Side-chain edits in a nanobody against a Nitrospirales TIR domain-containing protein

The site on this target, a TIR domain-containing protein from Nitrospirales, posed a problem of mixed chemistry. Nonpolar side chains lay among acidic and basic ones on its helices and loops, so a binder could hardly cover the former without also meeting the latter.

Target sequence: MSGIFICYRREDSIAYAGRLFDQLADRFGEERIFLDIDTMKVGLDFVEQIEKAVQSCDVMIAVIGKTWVKIQDEEGLRRLDNPEDFVRVEIQAALERDIPVVPLLVGGAGMPKASELPDAIAKLGRRHAMKMSDERFRADATRLIEKISKYVTKAEPERPLKPKSLPPQIPLPTELELPPPYSPPLPPWEIT

Starting nanobody sequence: QVQLQESGGGLVQPGGSLRLSCAASGDISNIPVKGWYRQSPGKQRELVATIFRRGLIQHVYSVKGRFTISRENAKNAWYLQMNSLKPEDTGVYYCHASFKLAEDSWGQGTQVTVSS

Structure prediction before any mutation:
């Protein structure tokens, strides 16, 4: 058991993803909520990193807003038709591993038909969806939490040691994760 | 409804740096999503970076490692530090706060021009 993956399209539903993150973190602990893959390491195959992150989760919540199915890239091609689209890769990985995927319809979105989805994720169209609205947000979030709790062990009352973006610090493995041999210059910014 | 005002834009050479500031008229600590968007000439407005209420930070892949979003809740402000700027970063940058569906606040925008 490891946690909950929130799959969302930033251009479509980032506000809902952020509010959902707050509710799930309050219930299960921040360390068990995976919101996206911004923690990927430079120089690694991003598809592999996405698949690895999805494999570590017990349930995926696919947040689907009104533009989710039809949103296009700069060339006018539907993003879901790109095999390397992050959202598509995430859902495909969960479906292939038989990880429960709960479609969450937000902003008045309807459930995508299987015919509107690429073959790789067409099974998503057969899942029972839940709805979430601004007007009933807390109640809808409570219902979602109740539905997914059987897949996720509730976080312990003790405080989490670290955010989910890194695994817990284990002295030996952490000390062995040295900077790359060709360490880049210090971060572009000195905060202090 | 919170009002937002950007500052810090300007003209800079490739490889240079700029720091954008977003000043808010009220308390920002409970705003679920704060961010920066940009609109390049001839393109649609796109997300650049986001900071969530709990402090989770996300950057789009094209700016990861070069841009850093941060905030100062006590000053009702958040920032975008832009390093290693490239000509493709040219555009109008907007700060953005999202409260719930269709309840957003936008700044007026600040021009960033990266030109050799």
């Amino acid at each position: 058991m490891s946690g909950i993956f929130i799959c969302y399209r930033r251009e479509d539903s980032i506000a809902y993803a952020g509010r959902l993150f707050d509710q799930l973190a309050d219930r299960f602990g921040e360390e068990r909520i995976f919101l996206d893959i911004d923690t990927m390491k430079v120089g690694l195959d991003f598809v592999e990193q996405i698949e690895k992150a999805v494999q570590s989760c017990d349930v995926m919540i696919a947040v689907i807003g009104k533009t989710w199915v039809k949103i296009q890239d700069e060339e006018g091609l539907r993003r879901l038709d790109n095999p390397e689209d992050f959202v598509r890769v995430e859902i495909q990985a969960a479906l292939e591993r038989d990880i429960p995927v709960v479609p969450l319809l937000v902003g008045g979105a309807g459930m995508p038909k299987a015919s509107e989805l690429p073959d790789a994720i067409a099974k998503l169209g057969r899942r029972h969806a839940m709805k979430m609205s601004d007007e009933r947000f807390r109640a809808d979030a409570t219902r979602l939490i109740e539905k997914i709790s059987k897949y996720v062990t509730k976080a312990e009352p003790e405080r989490p040691l670290k955010p989910k973006s890194l695994p817990p610090q284990i002295p030996l493995p952490t000390e062995l994760e040295l900077p790359p041999p060709y360490s880049p210059p210090l971060p572009p910014w000195e905060i202090t | 409804q919170v009002q937002l005002q950007e500052s810090g834009g300007g003209l800079v050479q490739p490889g240079g740096s700029l720091r954008l500031s977003c000043a808010a008229s009220g308390d920002i600590s409970n705003i679920p999503v704060k961010g920066w968007y940009r609109q390049s000439p001839g393109k649609q407005r796109e997300l650049v970076a986001t900071i969530f209420r709990r402090g989770l930070i996300q950057h789009v892949y094209s700016v990861k490692g070069r841009f850093t979003i941060s905030r100062e809740n006590a000053k009702n402000a958040w920032y975008l530090q832009m390093n290693s700027l490239k000509p493709e970063d040219t555009g109008v940058y907007y700060c953005h706060a999202s409260f719930k569906l269709a309840e957003d606040s936008w700044g007026q925008g600040t021009q960033v021009t990266v030109s050799s």

All structures and effects on binding were computed, not measured. Positions are numbered sequentially along each chain, not by an antibody scheme. Each mutant was made from, and compared with, the best design up to that point, called the working design.

Introducing I to T at position 57, in CDR2, decreased the predicted affinity. The isoleucine had only grazed target D38, and the mutant could not be placed reliably on the target, so the contacts did not explain the loss. The edit was dropped.

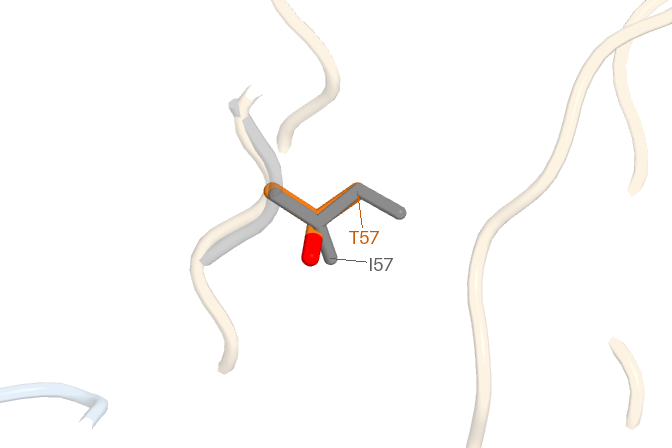
I to T at position 57, with the old side chain gray and the new one orange; target residues, blue in close-ups, are too distant to appear here. Throughout, dashed lines are the polar contacts of just the one model drawn; only those that persist from model to model count as bonds in the text.

L to P at position 101, in CDR3, was predicted to give tighter binding. The leucine had rested on target Y16 and G107 and made a backbone hydrogen bond to D134. In a shifted pose, proline lay against target A15, Y16 and D134, while binder K43 left target E74. The compact ring may have suited this patch or stiffened the loop. This mutant became the working design.

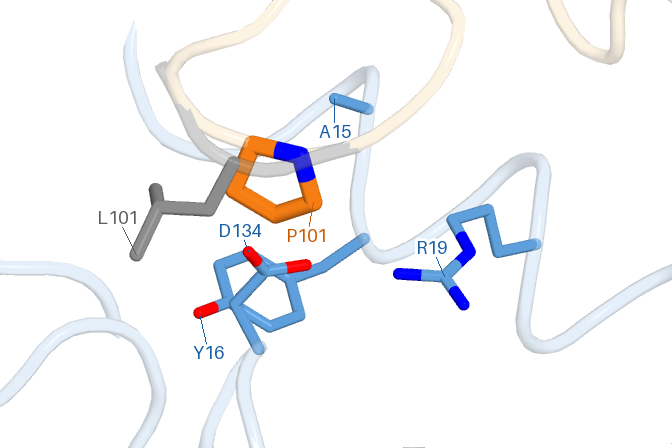
L to P at position 101, with target A15, Y16, R19 and D134.

The mutant with R to F at position 53 and L to V at position 56 was a far weaker binder in the prediction, and was discarded. In CDR2, R53 had formed a salt bridge with target D22, and L56 had touched target L35. No dependable pose emerged. Losing the charge or shortening the nonpolar side chain could each have contributed.

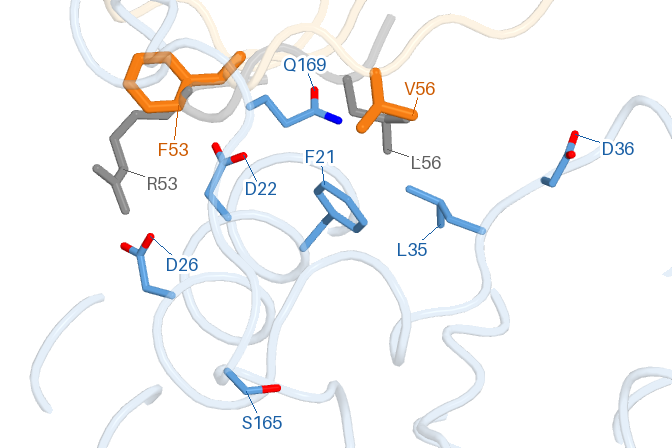
R to F at position 53 and L to V at position 56, with target residues including F21, D22, D26 and L35.

Once G to K at position 55 and F to P at position 99 were in the sequence, expected affinity was much lower. Binder G55 in CDR2 had no consistent partner, F99 in CDR3 only brushed target R19, and the mutant's placement was uncertain. Removing glycine and adding proline both restrict the backbone, so loop shape may have suffered. Neither edit was kept.

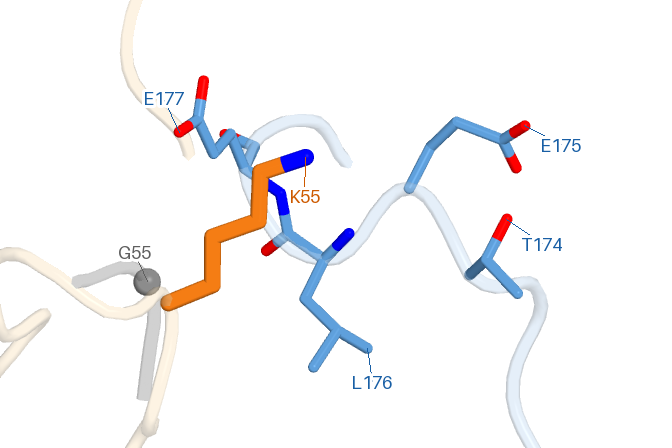
G to K at position 55, with target T174, E175, L176 and E177.

With R to Y at position 53 and H to Y at position 59, predicted affinity decreased sharply. The binder adopted a different pose, in which Y53 still met target D22 but could not form a salt bridge. Binder Y59 lost the histidine's faint contact with target D38. The missing charge was a plausible cause, though not an isolated one, and both edits were dropped.

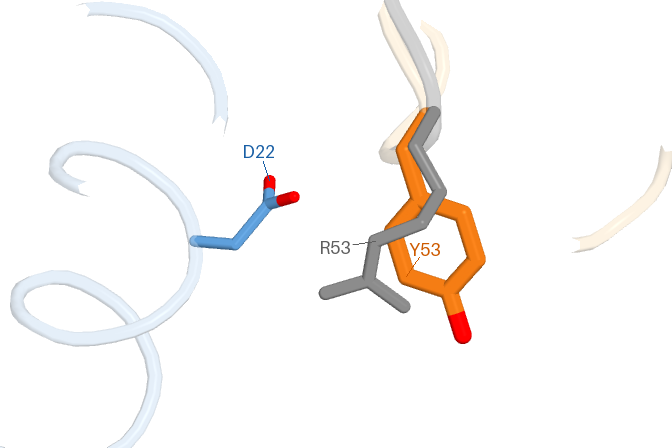
R to Y at position 53, with target D22.

Owing to S to V at position 98, in CDR3, the modelled interaction was reinforced. Serine had scarcely reached target A15, whereas valine settled against it as the pose adjusted. A nonpolar branch probably matched the methyl group of this helical alanine better than a hydroxyl did. The edit joined the working design.

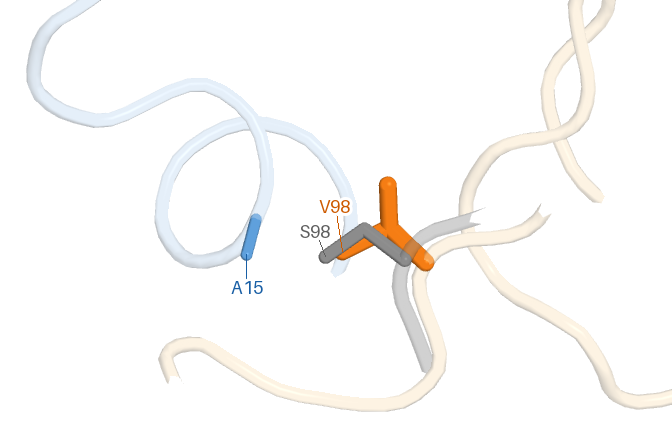
S to V at position 98, with target A15.

Introducing P to V at position 32 and A to G at position 102 increased the computed affinity. In CDR1, proline had contacted target R19, and valine covered both G18 and R19 in a shifted pose. Binder position 102, in CDR3, had no lasting contact before or after. Broader packing on the helix may have helped, but so might a more flexible CDR3. Both edits were carried forward.

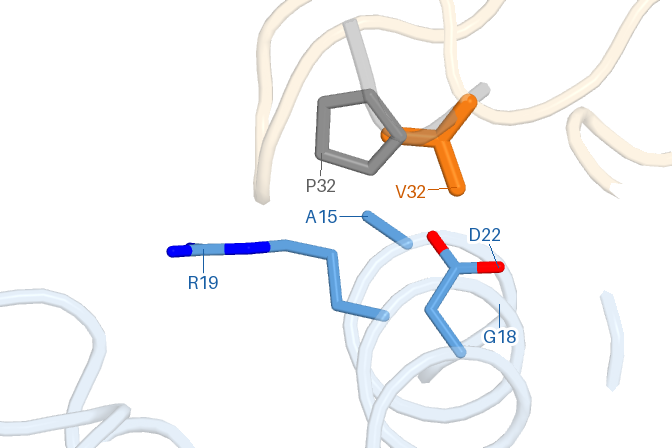
P to V at position 32, with target A15, G18, R19 and D22.

Q to W at position 58, in CDR2, was predicted to bind more loosely than the working design. Glutamine had hydrogen-bonded to the backbone of target L35 and leaned on I37, while tryptophan lay against target R10 and D36. As the pose moved, binder R45 reached target P187, but binder T50 lost its hydrogen bond to target R10 and binder P101 left target D134. The new packing apparently did not repay these losses, and glutamine stayed.

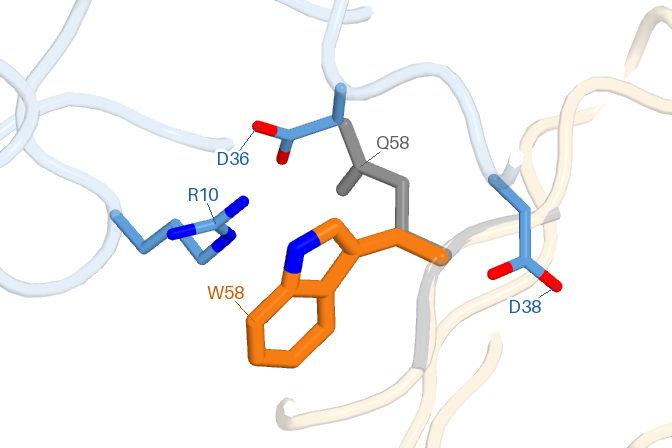
Q to W at position 58, with target R10, D36 and D38.

The mutant with Q to K at position 58 was modelled as a much weaker binder and was set aside. Lysine exchanged the contacts with target L35 and I37 for packing against D36 and D38, forming a salt bridge with neither. The pose shifted, and binder Y37 lost its hydrogen bond to target R10. Even beside acidic residues, a positive charge seemed a poor substitute for the neutral amide.

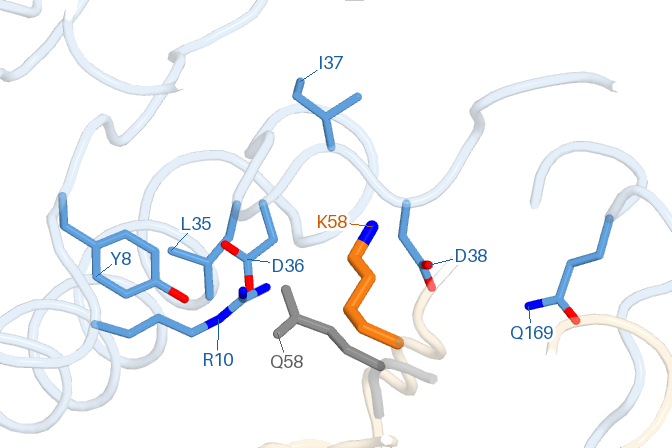
Q to K at position 58, with target residues including R10, L35, D36, I37 and D38.

Once R to S at position 53 and Q to L at position 58 were present, predicted affinity was far lower, and neither was retained. No trustworthy pose was obtained. Serine lacked the charge to pair with target D22, and leucine lacked the amide that had bonded to the backbone of target L35, so either loss could have mattered.

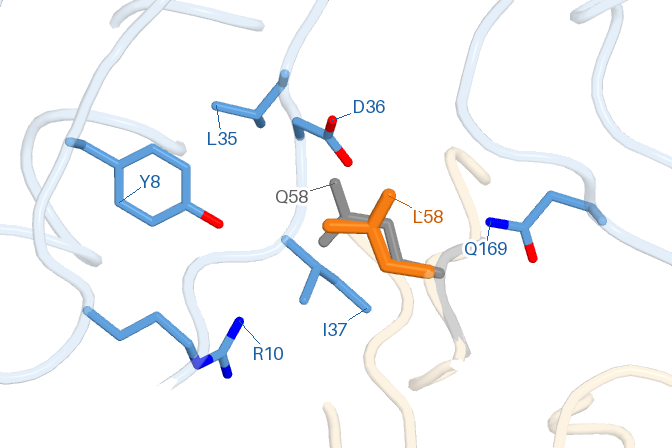
Q to L at position 58, with target residues including Y8, R10, L35 and I37.

With P to G at position 101, expected affinity fell steeply. Proline had contacted target A15, Y16 and D134, whereas glycine only skimmed D134. In the altered pose, binder K100 gained a backbone hydrogen bond to target R19, but binder Y37 lost its bond to target R10. Glycine probably cost both packing surface and loop rigidity, and the working design kept proline.

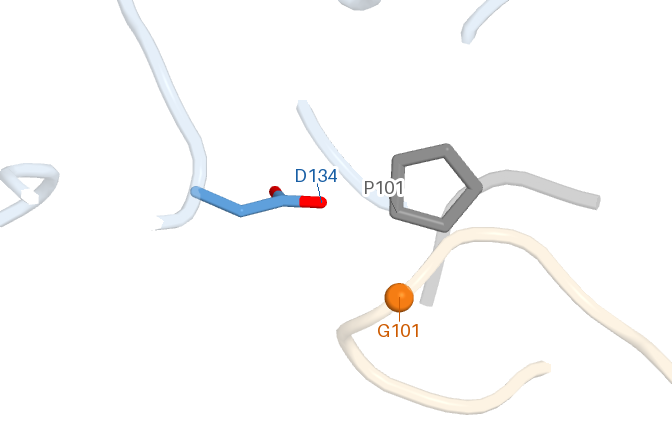
P to G at position 101, with target D134.

Because of T to W at position 50, in CDR2, the computed interaction was severely undermined. Threonine had hydrogen-bonded to target R10. Tryptophan instead spread over target R10, I14 and I37, the pose moved, and binder Y37 also lost its bond to that arginine. The large ring appeared to deprive a charged group of its polar partners. The edit was rejected.

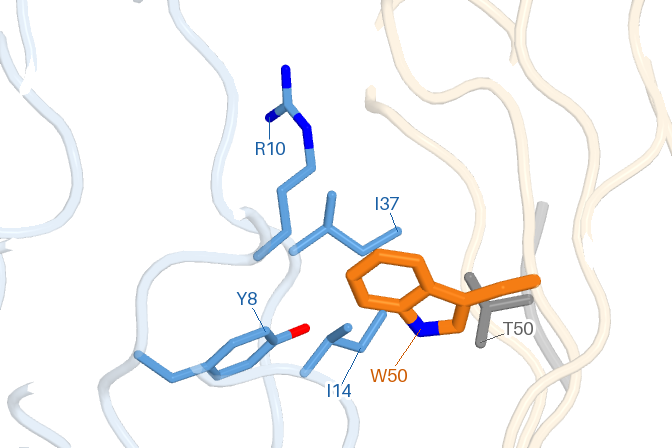
T to W at position 50, with target Y8, R10, I14 and I37.

Introducing Q to L at position 58 and P to G at position 101 greatly decreased the predicted affinity and left the pose unresolved. The edits removed the side chains that had engaged target L35 and I37, and target A15, Y16 and D134, respectively. Since the glycine had been very damaging alone, this mutant said little about leucine. It was not pursued.

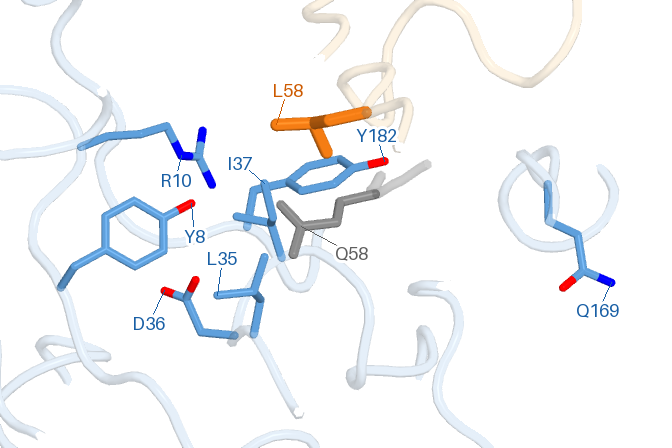
Q to L at position 58, with target residues including L35, D36 and I37.

V to E at position 33, in CDR1, was predicted to give far looser binding. Valine had sat against target I14. Glutamate instead formed a salt bridge with target R10 in a shifted pose, and binder T50 lost its hydrogen bond to the same arginine. The new ion pair seemingly could not offset the lost packing and hydrogen bond, so valine remained.

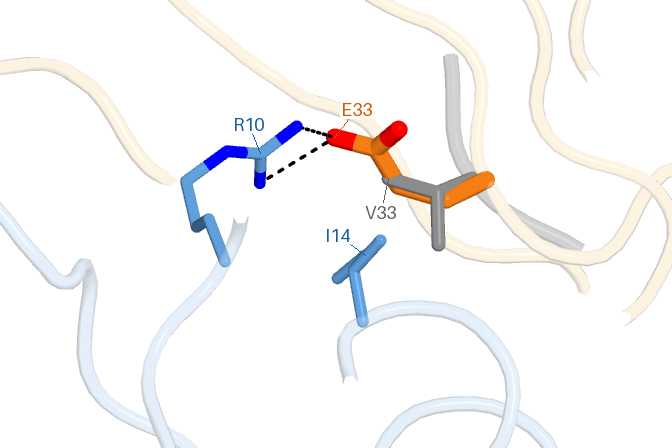
V to E at position 33, with target R10 and I14.

The mutant with I to T at position 57 and K to E at position 100 was a stronger binder than the working design in the prediction. Binder position 57 had no stable contact in either form. In CDR3, lysine had only grazed target A15 and D134, whereas glutamate lay along target R19 and formed a salt bridge with it. The pose shifted, binder P101 left target A15 and Y16, and binder Y37 lost its bond to target R10. The new charge pair was the likelier source of the gain, since the threonine alone had scored worse in the starting design, but glutamate was never tried by itself. Both edits were kept.

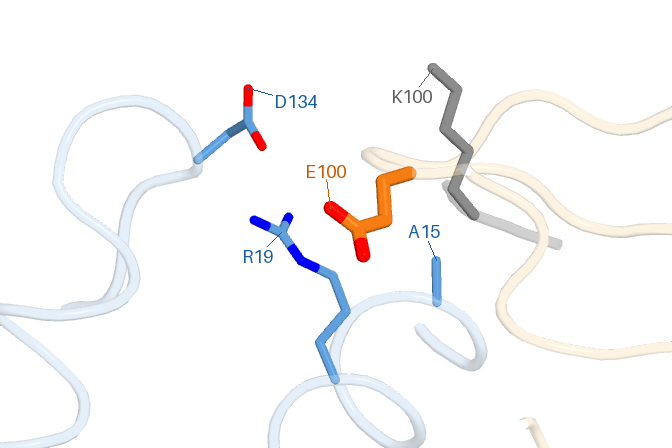
K to E at position 100, with target A15, R19 and D134.

This mutant was the best design overall, with a confidently modelled interface and far better predicted binding than the start. It carried P to V at position 32, I to T at position 57, S to V at position 98, K to E at position 100, L to P at position 101 and A to G at position 102.

Final sequence: QVQLQESGGGLVQPGGSLRLSCAASGDISNIVVKGWYRQSPGKQRELVATIFRRGLTQHVYSVKGRFTISRENAKNAWYLQMNSLKPEDTGVYYCHAVFEPGEDSWGQGTQVTVSS

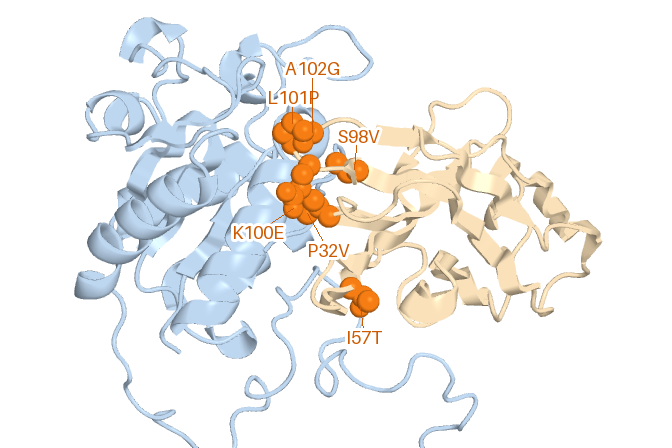
The whole final complex, with the target pale blue, the binder pale orange and side chains that differ from the start as orange spheres.

Taken together, the predictions favored compact nonpolar side chains at binder positions 32, 33 and 98, against the helical surface formed by target I14, A15, G18 and R19. At binder position 101, beside target D134, they favored proline over leucine or glycine. Binder F52 and L56 extended the nonpolar contact toward target F21 and L35, although neither was probed alone. Around this core, the preferred design matched charges, with binder R53 facing target D22, binder R54 facing target D26 and E30, and binder E100 facing target R19. Support for these pairs came from modelled contacts and combined edits rather than single ones.

The predictions also favored neutral hydrogen-bonding side chains near target R10 and the L35 backbone, namely threonine at binder position 50 and glutamine at 58. They disfavored tryptophan at either position, lysine at 58, glutamate at 33, glycine at 101 and every combination that removed binder R53. Added bulk or a new salt bridge was best avoided where it displaced an already well-matched contact.